User: The target is bacterial phosphatidylserine decarboxylase.

Target sequence: MAEPIRFYNRYTRKIEAEKMYGERWVRMAYENPVGRFFVWAMARRAAFSRYYGTKMNKRVSALRILPFIAQYDINPDEFAKSPFDYKTFNEFFFRALKPECRPIAAGEKVAVFPADGRHLAFQDVAQAPGFYVKGVTFTLAELLGEASLPADQQTLAKTFTGGAMVISRLCPVDYHRFHFPVSGLPAESRRIDGWLYSVSPVALRRNLRYLIANKREITLIDSPQFGQVAMIEIGATNVGSISQTFVPGREVKKGDEKGMFAFGGSCVVTVFQRGRIRFDADVLQQSAEHMETFARMGDRLGEAP

Starting binder: SSEKEKIKEIKKEILRLLKKARKSGNEKEIELLQAFQLLFELYEQGKLSAKKVLKFVEKGMESSDFYEEFKELAKKVFS

Structure prediction before any mutation:
Amino acid sequence: MAEPIRFYNRYTRKIEAEKMYGERWVRMAYENPVGRFFVWAMARRAAFSRYYGTKMNKRVSALRILPFIAQYDINPDEFAKSPFDYKTFNEFFFRALKPECRPIAAGEKVAVFPADGRHLAFQDVAQAPGFYVKGVTFTLAELLGEASLPADQQTLAKTFTGGAMVISRLCPVDYHRFHFPVSGLPAESRRIDGWLYSVSPVALRRNLRYLIANKREITLIDSPQFGQVAMIEIGATNVGSISQTFVPGREVKKGDEKGMFAFGGSCVVTVFQRGRIRFDADVLQQSAEHMETFARMGDRLGEAP
Amino acid sequence: SSEKEKIKEIKKEILRLLKKARKSGNEKEIELLQAFQLLFELYEQGKLSAKKVLKFVEKGMESSDFYEEFKELAKKVFS
């Protein structure tokens, strides 16, 4: 038996085991050389994810909704609409929640988690030993789509050098709409094309560079309290689209909806400038021990100094 | 256990209602009742608890065209 993926639940204050959707497939695909060849040849490609997505848009896929909710302990009382009223699996997957189920932490200096999920937070990405941001994994320039530019033209990488980063991993069972972690003025999102590798821990412990190989969208937010903030939504296997629902150039309030992922595992990376945020102690302590923290969208992430 | 017996009773009623829905061509109800059959399969495979299956069946039937017929069994089973 392979070891379960464990995470810290900040609400129960316990280490819990993740019930992974499609665990056998992910392990078969990523934990052996034959599987990884299939991923390289077939599964990472957009056509693969589009084919799967079209199946989950068919009426018959609705039969999968109730077993999925029951098997993965999803709480249907949080849904904005009855779990029995969804017409397709994808409609259920894009579910909205009742606003009172995701209260937005108050305070002008408080930033919130942009999505439900399992989070890793690094107060200084350059000093996060033995984890994502060692030079051996990927650089800010690679993440931000500036790697092919001369160093003096990598303006975003310079802006965020020495900054703080939170990596939010959304499991297929999680609520998949993402929200603004801060108030401010968002620019138009810029798309970086790429593949659709899995972002589950099974895949990422084999190759963390999947985060920069995958299709992603980058949005800069000019925040009064936090300065420039970069939000990066990263697609994954079966997540063939990232849909932005905000209006670029119009001010947003912390907690406003930003967009949503198609079905599958997904990732949001949020980058703050040096000295502009201090993350909460629990998520930092757990991240230092290589343990993800479960937190809900709108819950407190940290505070401007 | 008492919950196993409750599931057997509910399963029989769901089969009866499914036959009725098929005879009348009520596609919405056919789909709902078939989803419950998938829950019973998961229970039989040991992947769901009896309590959870019964909870979702009761909740789903509340919006069903067959709720009034189901209601008497529900009082007996879920009391």

Every structure here is modelled, and every verdict on binding is a prediction rather than a measurement.

The first step mutates binder lysine 52 to histidine and lysine 59 to tyrosine. Lys52 rests on target Ala70, hydrogen-bonds to its backbone and forms a salt bridge with Asp73, while Lys59 pairs with target Asp77. What happens?

Model: The pair is expected to hurt, so the starting binder stays. No reliable binding pose emerges, possibly because both charge pairings are given up.

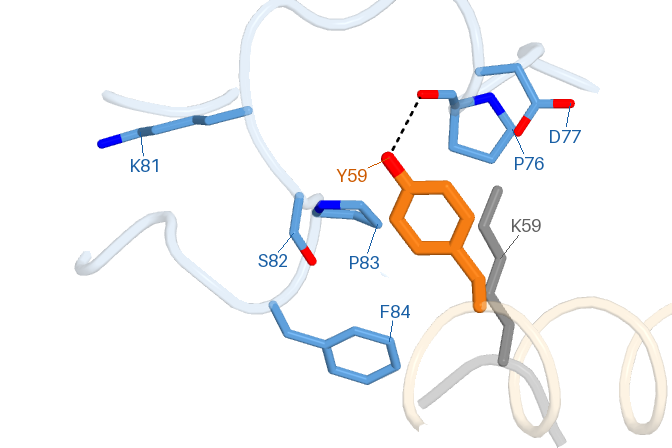
Lysine 59 to tyrosine, old side chain gray and new orange, with target residues including Pro76, Asp77 and Phe84 in blue. Only one of the repeated predictions is pictured each time, with dashes for its possible hydrogen bonds; the text follows the consensus of the predictions, so the two can differ.

User: What about glutamate 31 to glutamine with lysine 59 to methionine? The originals form salt bridges with target Arg59 and Asp77, respectively.

Model: This is expected to make little difference and is not kept. Gln31 grazes target Leu63, and Met59 lies against target Pro76, Pro83 and Phe84. Nonpolar contact may offset the lost salt bridges.

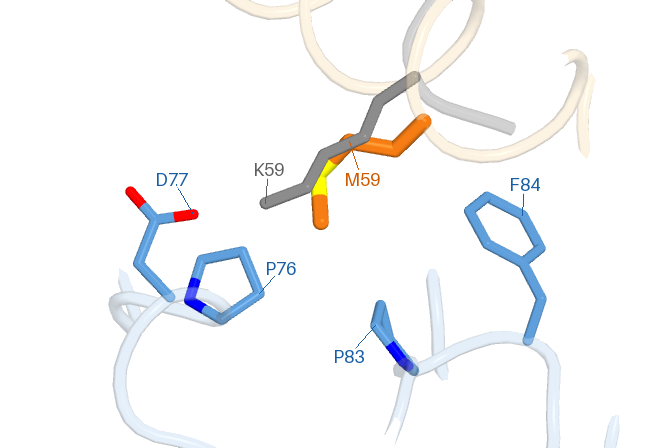
Lysine 59 to methionine, with target Pro76, Asp77, Pro83 and Phe84.

User: And leucine 39 to phenylalanine with phenylalanine 56 to leucine? Leu39 touches target Leu66 and Pro67, and Phe56 covers target Leu66, Ile69 and Ala70.

Model: The swap is expected to hurt and is dropped. The binder's placement becomes uncertain, suggesting that shape matters here as well as hydrophobicity.

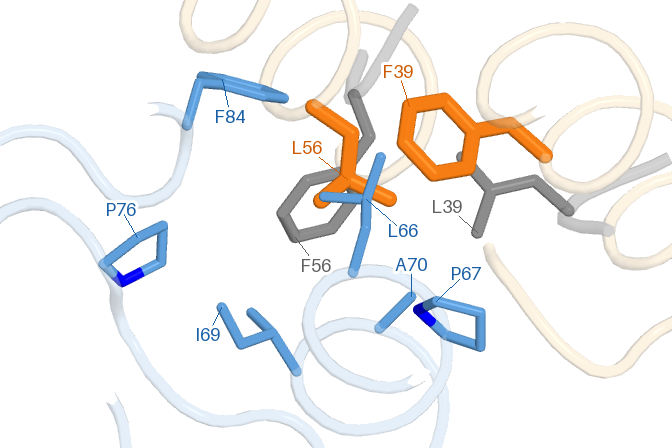
Leucine 39 to phenylalanine and phenylalanine 56 to leucine, overlaid on the earlier pose by target Leu66, Pro67, Ile69 and Ala70.

User: Binder Leu38 sits against target Leu63 and Pro67. How does leucine 38 to phenylalanine fare?

Model: It is expected to hurt, so leucine stays. There is no dependable pose to inspect, but the rigid ring may fit poorly against the target helix.

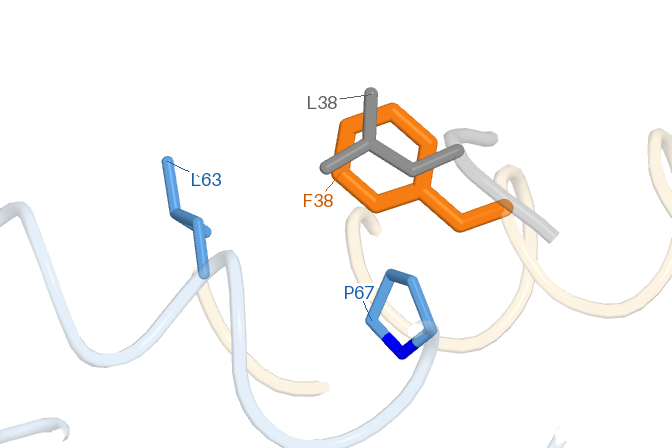
Leucine 38 to phenylalanine, beside target Leu63 and Pro67.

User: Next come alanine 35 to serine and aspartate 65 to alanine. Ala35 touches target Leu66, while Asp65, in a binder loop, has no lasting target contact.

Model: Together they are expected to help, giving the best design so far. Ser35 meets target Leu63, and Ala65 still has no consistent partner. These contacts don't explain the gain or show which mutation supplies it.

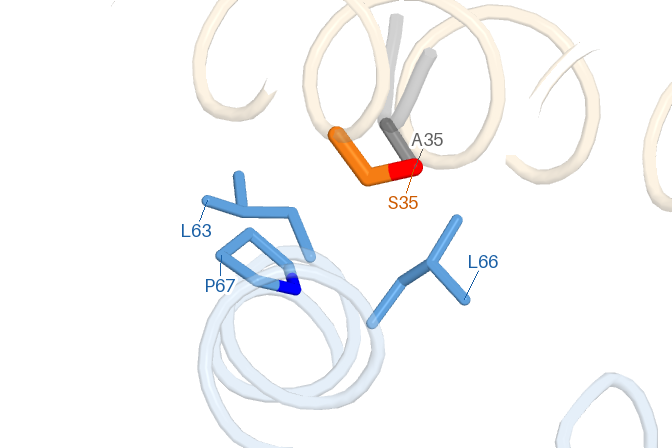
Alanine 35 to serine, with target Leu63, Leu66 and Pro67.

User: On that design, what about leucine 39 to valine and leucine 42 to isoleucine? Both leucines contact target Pro67, and Leu39 also meets Leu66.

Model: That is expected to hurt badly, and both leucines remain. No convincing complex is predicted. The replacements branch close to the backbone, which may spoil the packing or weaken the binder's helix.

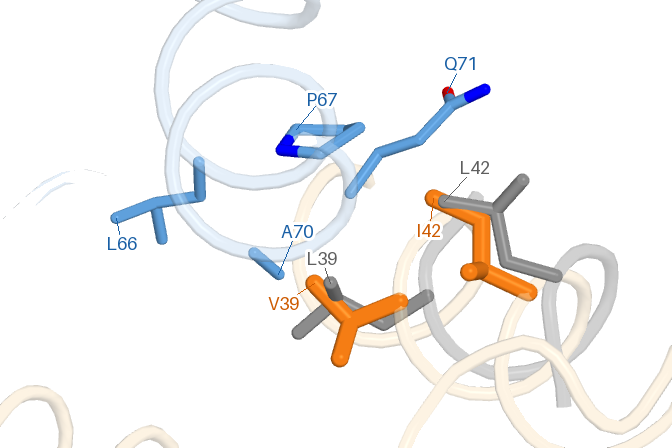
Leucine 39 to valine and leucine 42 to isoleucine, with target Leu66, Pro67, Ala70 and Gln71.

User: And leucine 39 to asparagine alone, at that contact with target Leu66 and Pro67?

Model: On its own it is expected to hurt greatly, so it is discarded. The pose is unresolved. A short polar amide probably cannot replace leucine against these nonpolar side chains.

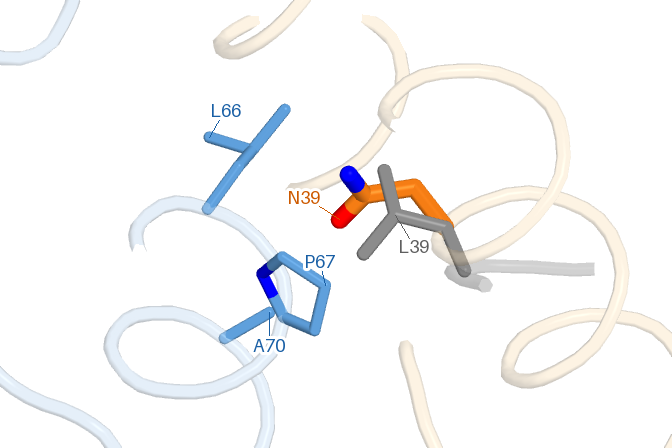
Leucine 39 to asparagine, overlaid on the earlier pose by target Leu66, Pro67 and Ala70.

User: How about leucine 39 to methionine with phenylalanine 56 to tyrosine? Between them, the originals cover target Leu66, Pro67, Ile69 and Ala70.

Model: The expected effect is about neutral, and neither is adopted. Both replacements keep their partners, perhaps because methionine is flexible and nonpolar and tyrosine retains the ring. Elsewhere, binder Lys52 loses its packing and hydrogen bond with target Ala70 and approaches the like-charged target Lys19.

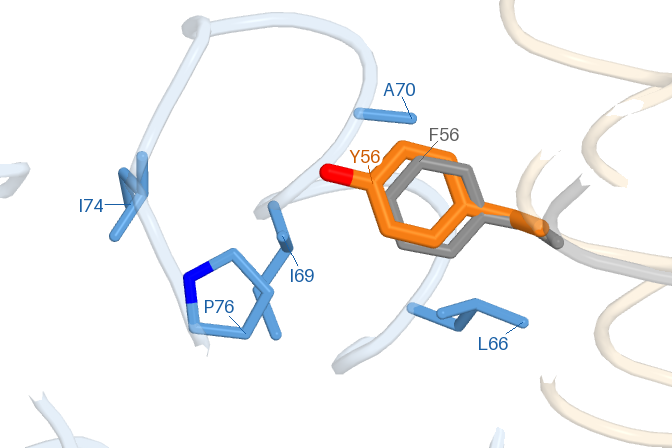
Phenylalanine 56 to tyrosine, with target residues including Leu66, Ile69 and Ala70.

User: This step takes serine 35 to alanine and phenylalanine 36 to leucine. Ser35 touches target Leu63, and Phe36 touches target Leu66.

Model: These are expected to hurt severely and are set aside. The binder finds no trustworthy position. Losing the ring may leave target Leu66 poorly covered, though the reversal at binder position 35 could contribute.

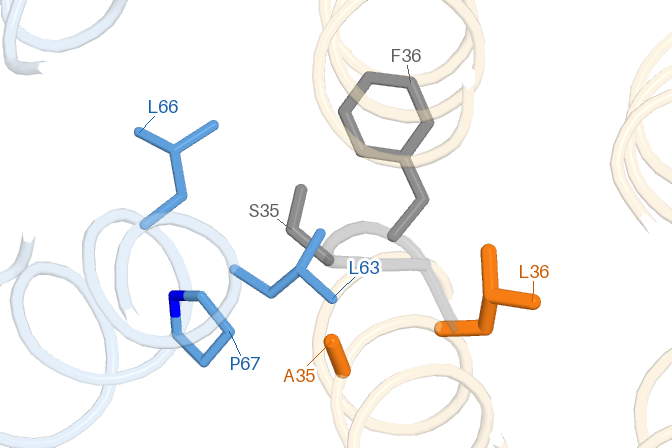
Serine 35 to alanine and phenylalanine 36 to leucine, with target Leu63, Leu66 and Pro67.

User: What of leucine 39 to tyrosine and lysine 52 to methionine? Leu39 lies on target Leu66 and Pro67, and Lys52 holds target Ala70 and Asp73.

Model: The combination is expected to hurt a great deal, leaving the best design so far unchanged. No clear pose results. Tyrosine may be too bulky, and methionine cannot form a salt bridge.

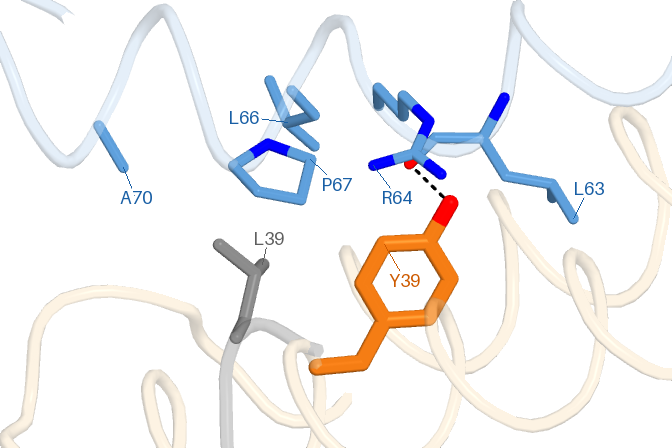
Leucine 39 to tyrosine, with target residues including Leu63, Leu66 and Pro67.

User: Binder Ser63 has no stable contact with the target. What does serine 63 to arginine do?

Model: It is expected to help and joins the best design so far. Arg63 hydrogen-bonds to target Ser82, leans on Phe84 and forms a salt bridge with Asp85. Its length and positive charge likely let it engage a loop that serine cannot reach.

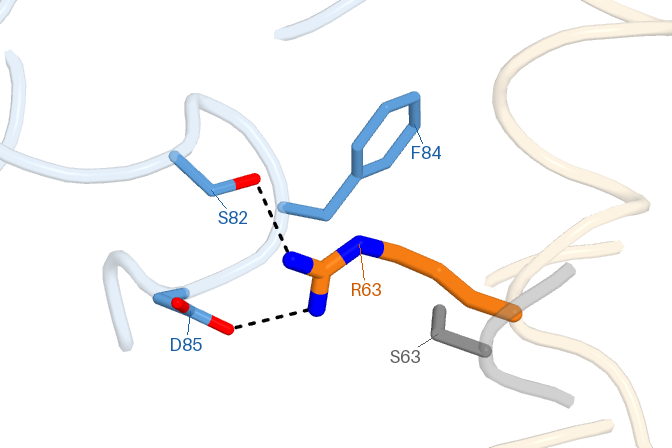
Serine 63 to arginine, with target Ser82, Phe84 and Asp85.

User: And glutamine 34 to valine with lysine 47 to serine? Gln34 only brushes target Leu63, as Lys47 does target Gln71.

Model: This step is expected to hurt and is not carried forward. Val34 settles against target Leu63, while Ser47 makes no regular contact. The contacts offer little explanation, though valine's low preference for helices may matter.

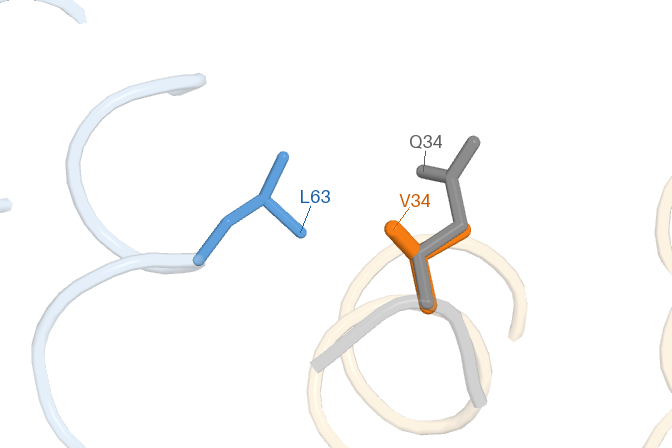
Glutamine 34 to valine, beside target Leu63.

User: What about leucine 39 to arginine, facing target Leu66 and Pro67, with lysine 52 to valine, facing target Ala70 and Asp73?

Model: They are expected to hurt sharply, so neither stays. The binder cannot be placed with confidence. Plausibly, arginine brings charge onto a nonpolar patch while valine removes it where it has a partner.

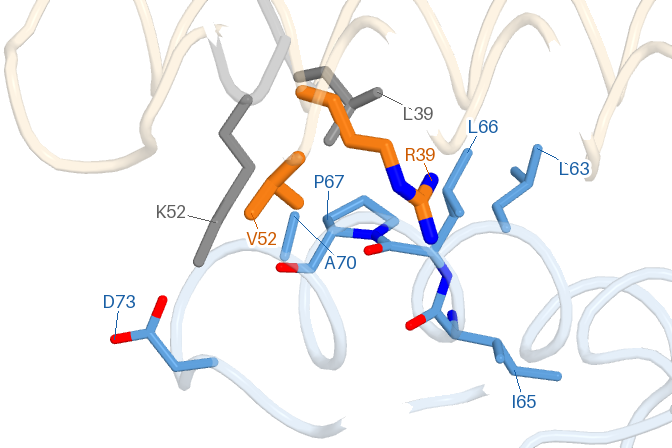
Leucine 39 to arginine and lysine 52 to valine, overlaid on the earlier pose by target Leu66, Pro67, Ala70 and Asp73.

User: And lysine 52 to serine by itself, given lysine's contacts with target Ala70 and Asp73?

Model: Lysine stays, because the mutation is expected to hurt. Ser52 has no persistent target contact. Being short and uncharged, it probably cannot replace the backbone hydrogen bond, packing and salt bridge.

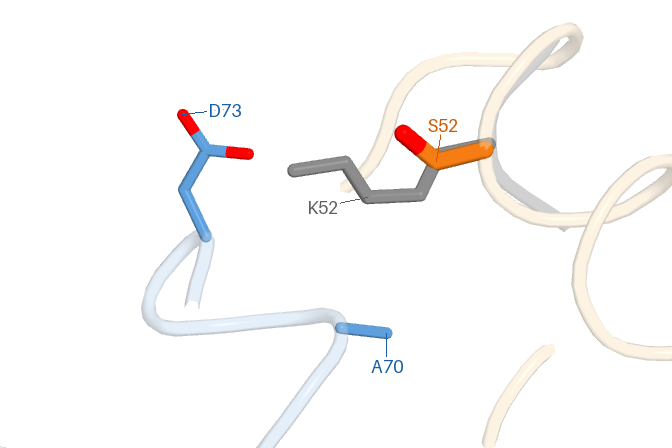
Lysine 52 to serine, with target Ala70 and Asp73.

User: Next are glutamate 31 to isoleucine and phenylalanine 56 to tyrosine. Glu31 pairs with target Arg59, and Phe56 rests on target Leu66, Ile69 and Ala70.

Model: These are expected to help greatly, and both are kept. Ile31 nestles against target Arg59, Ala62 and Leu63, Tyr56 retains the ring's partners, and binder Gln34 now sits more fully on target Leu63. The added nonpolar packing around Ile31 is a plausible reason, but neither mutation is tested alone.

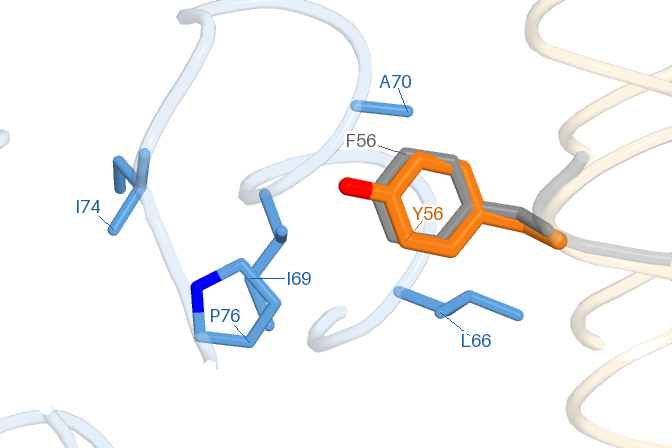
Phenylalanine 56 to tyrosine, with target Leu66, Ile69, Ala70, Ile74 and Pro76.

User: Which design is best overall?

Model: The one carrying Ile31, Ser35, Tyr56, Arg63 and Ala65. It is predicted to bind far better than the start, with a confidently modelled interface.

Final binder: SSEKEKIKEIKKEILRLLKKARKSGNEKEIILLQSFQLLFELYEQGKLSAKKVLKYVEKGMERSAFYEEFKELAKKVFS

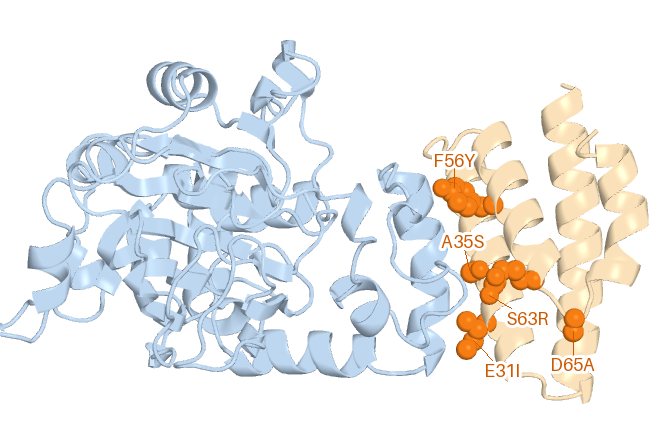
The whole final complex, target pale blue and binder pale orange, with side chains that differ from the start as orange spheres.

User: What does this target want from a binder?

Model: The predictions favor a mostly nonpolar face along the target helix from Arg59 to Gln71. The binder supplies it through Ile31, leucines at 38, 39, 42 and 48, and aromatic rings at 36 and 56, with Gln34 and the small Ser35 beside target Leu63.

They also favor long, positive side chains that reach the target's loop aspartates: Lys52 for Asp73 and Arg63 for Asp85. Binder Leu32, Lys59 and Arg63 gather on target Phe84 in the final model, where the hydrogen bond to target Ser82 no longer appears.

The predictions argue against phenylalanine at binder position 38, asparagine at 39 and serine at 52. Valine, arginine or aromatics at 39, leucine at 36 or 56, and isoleucine at 42 also look unfavorable, though each appears only alongside another mutation. Of the replacements tried for Leu39, only methionine seems tolerated, which points to a nonpolar side chain of about leucine's size.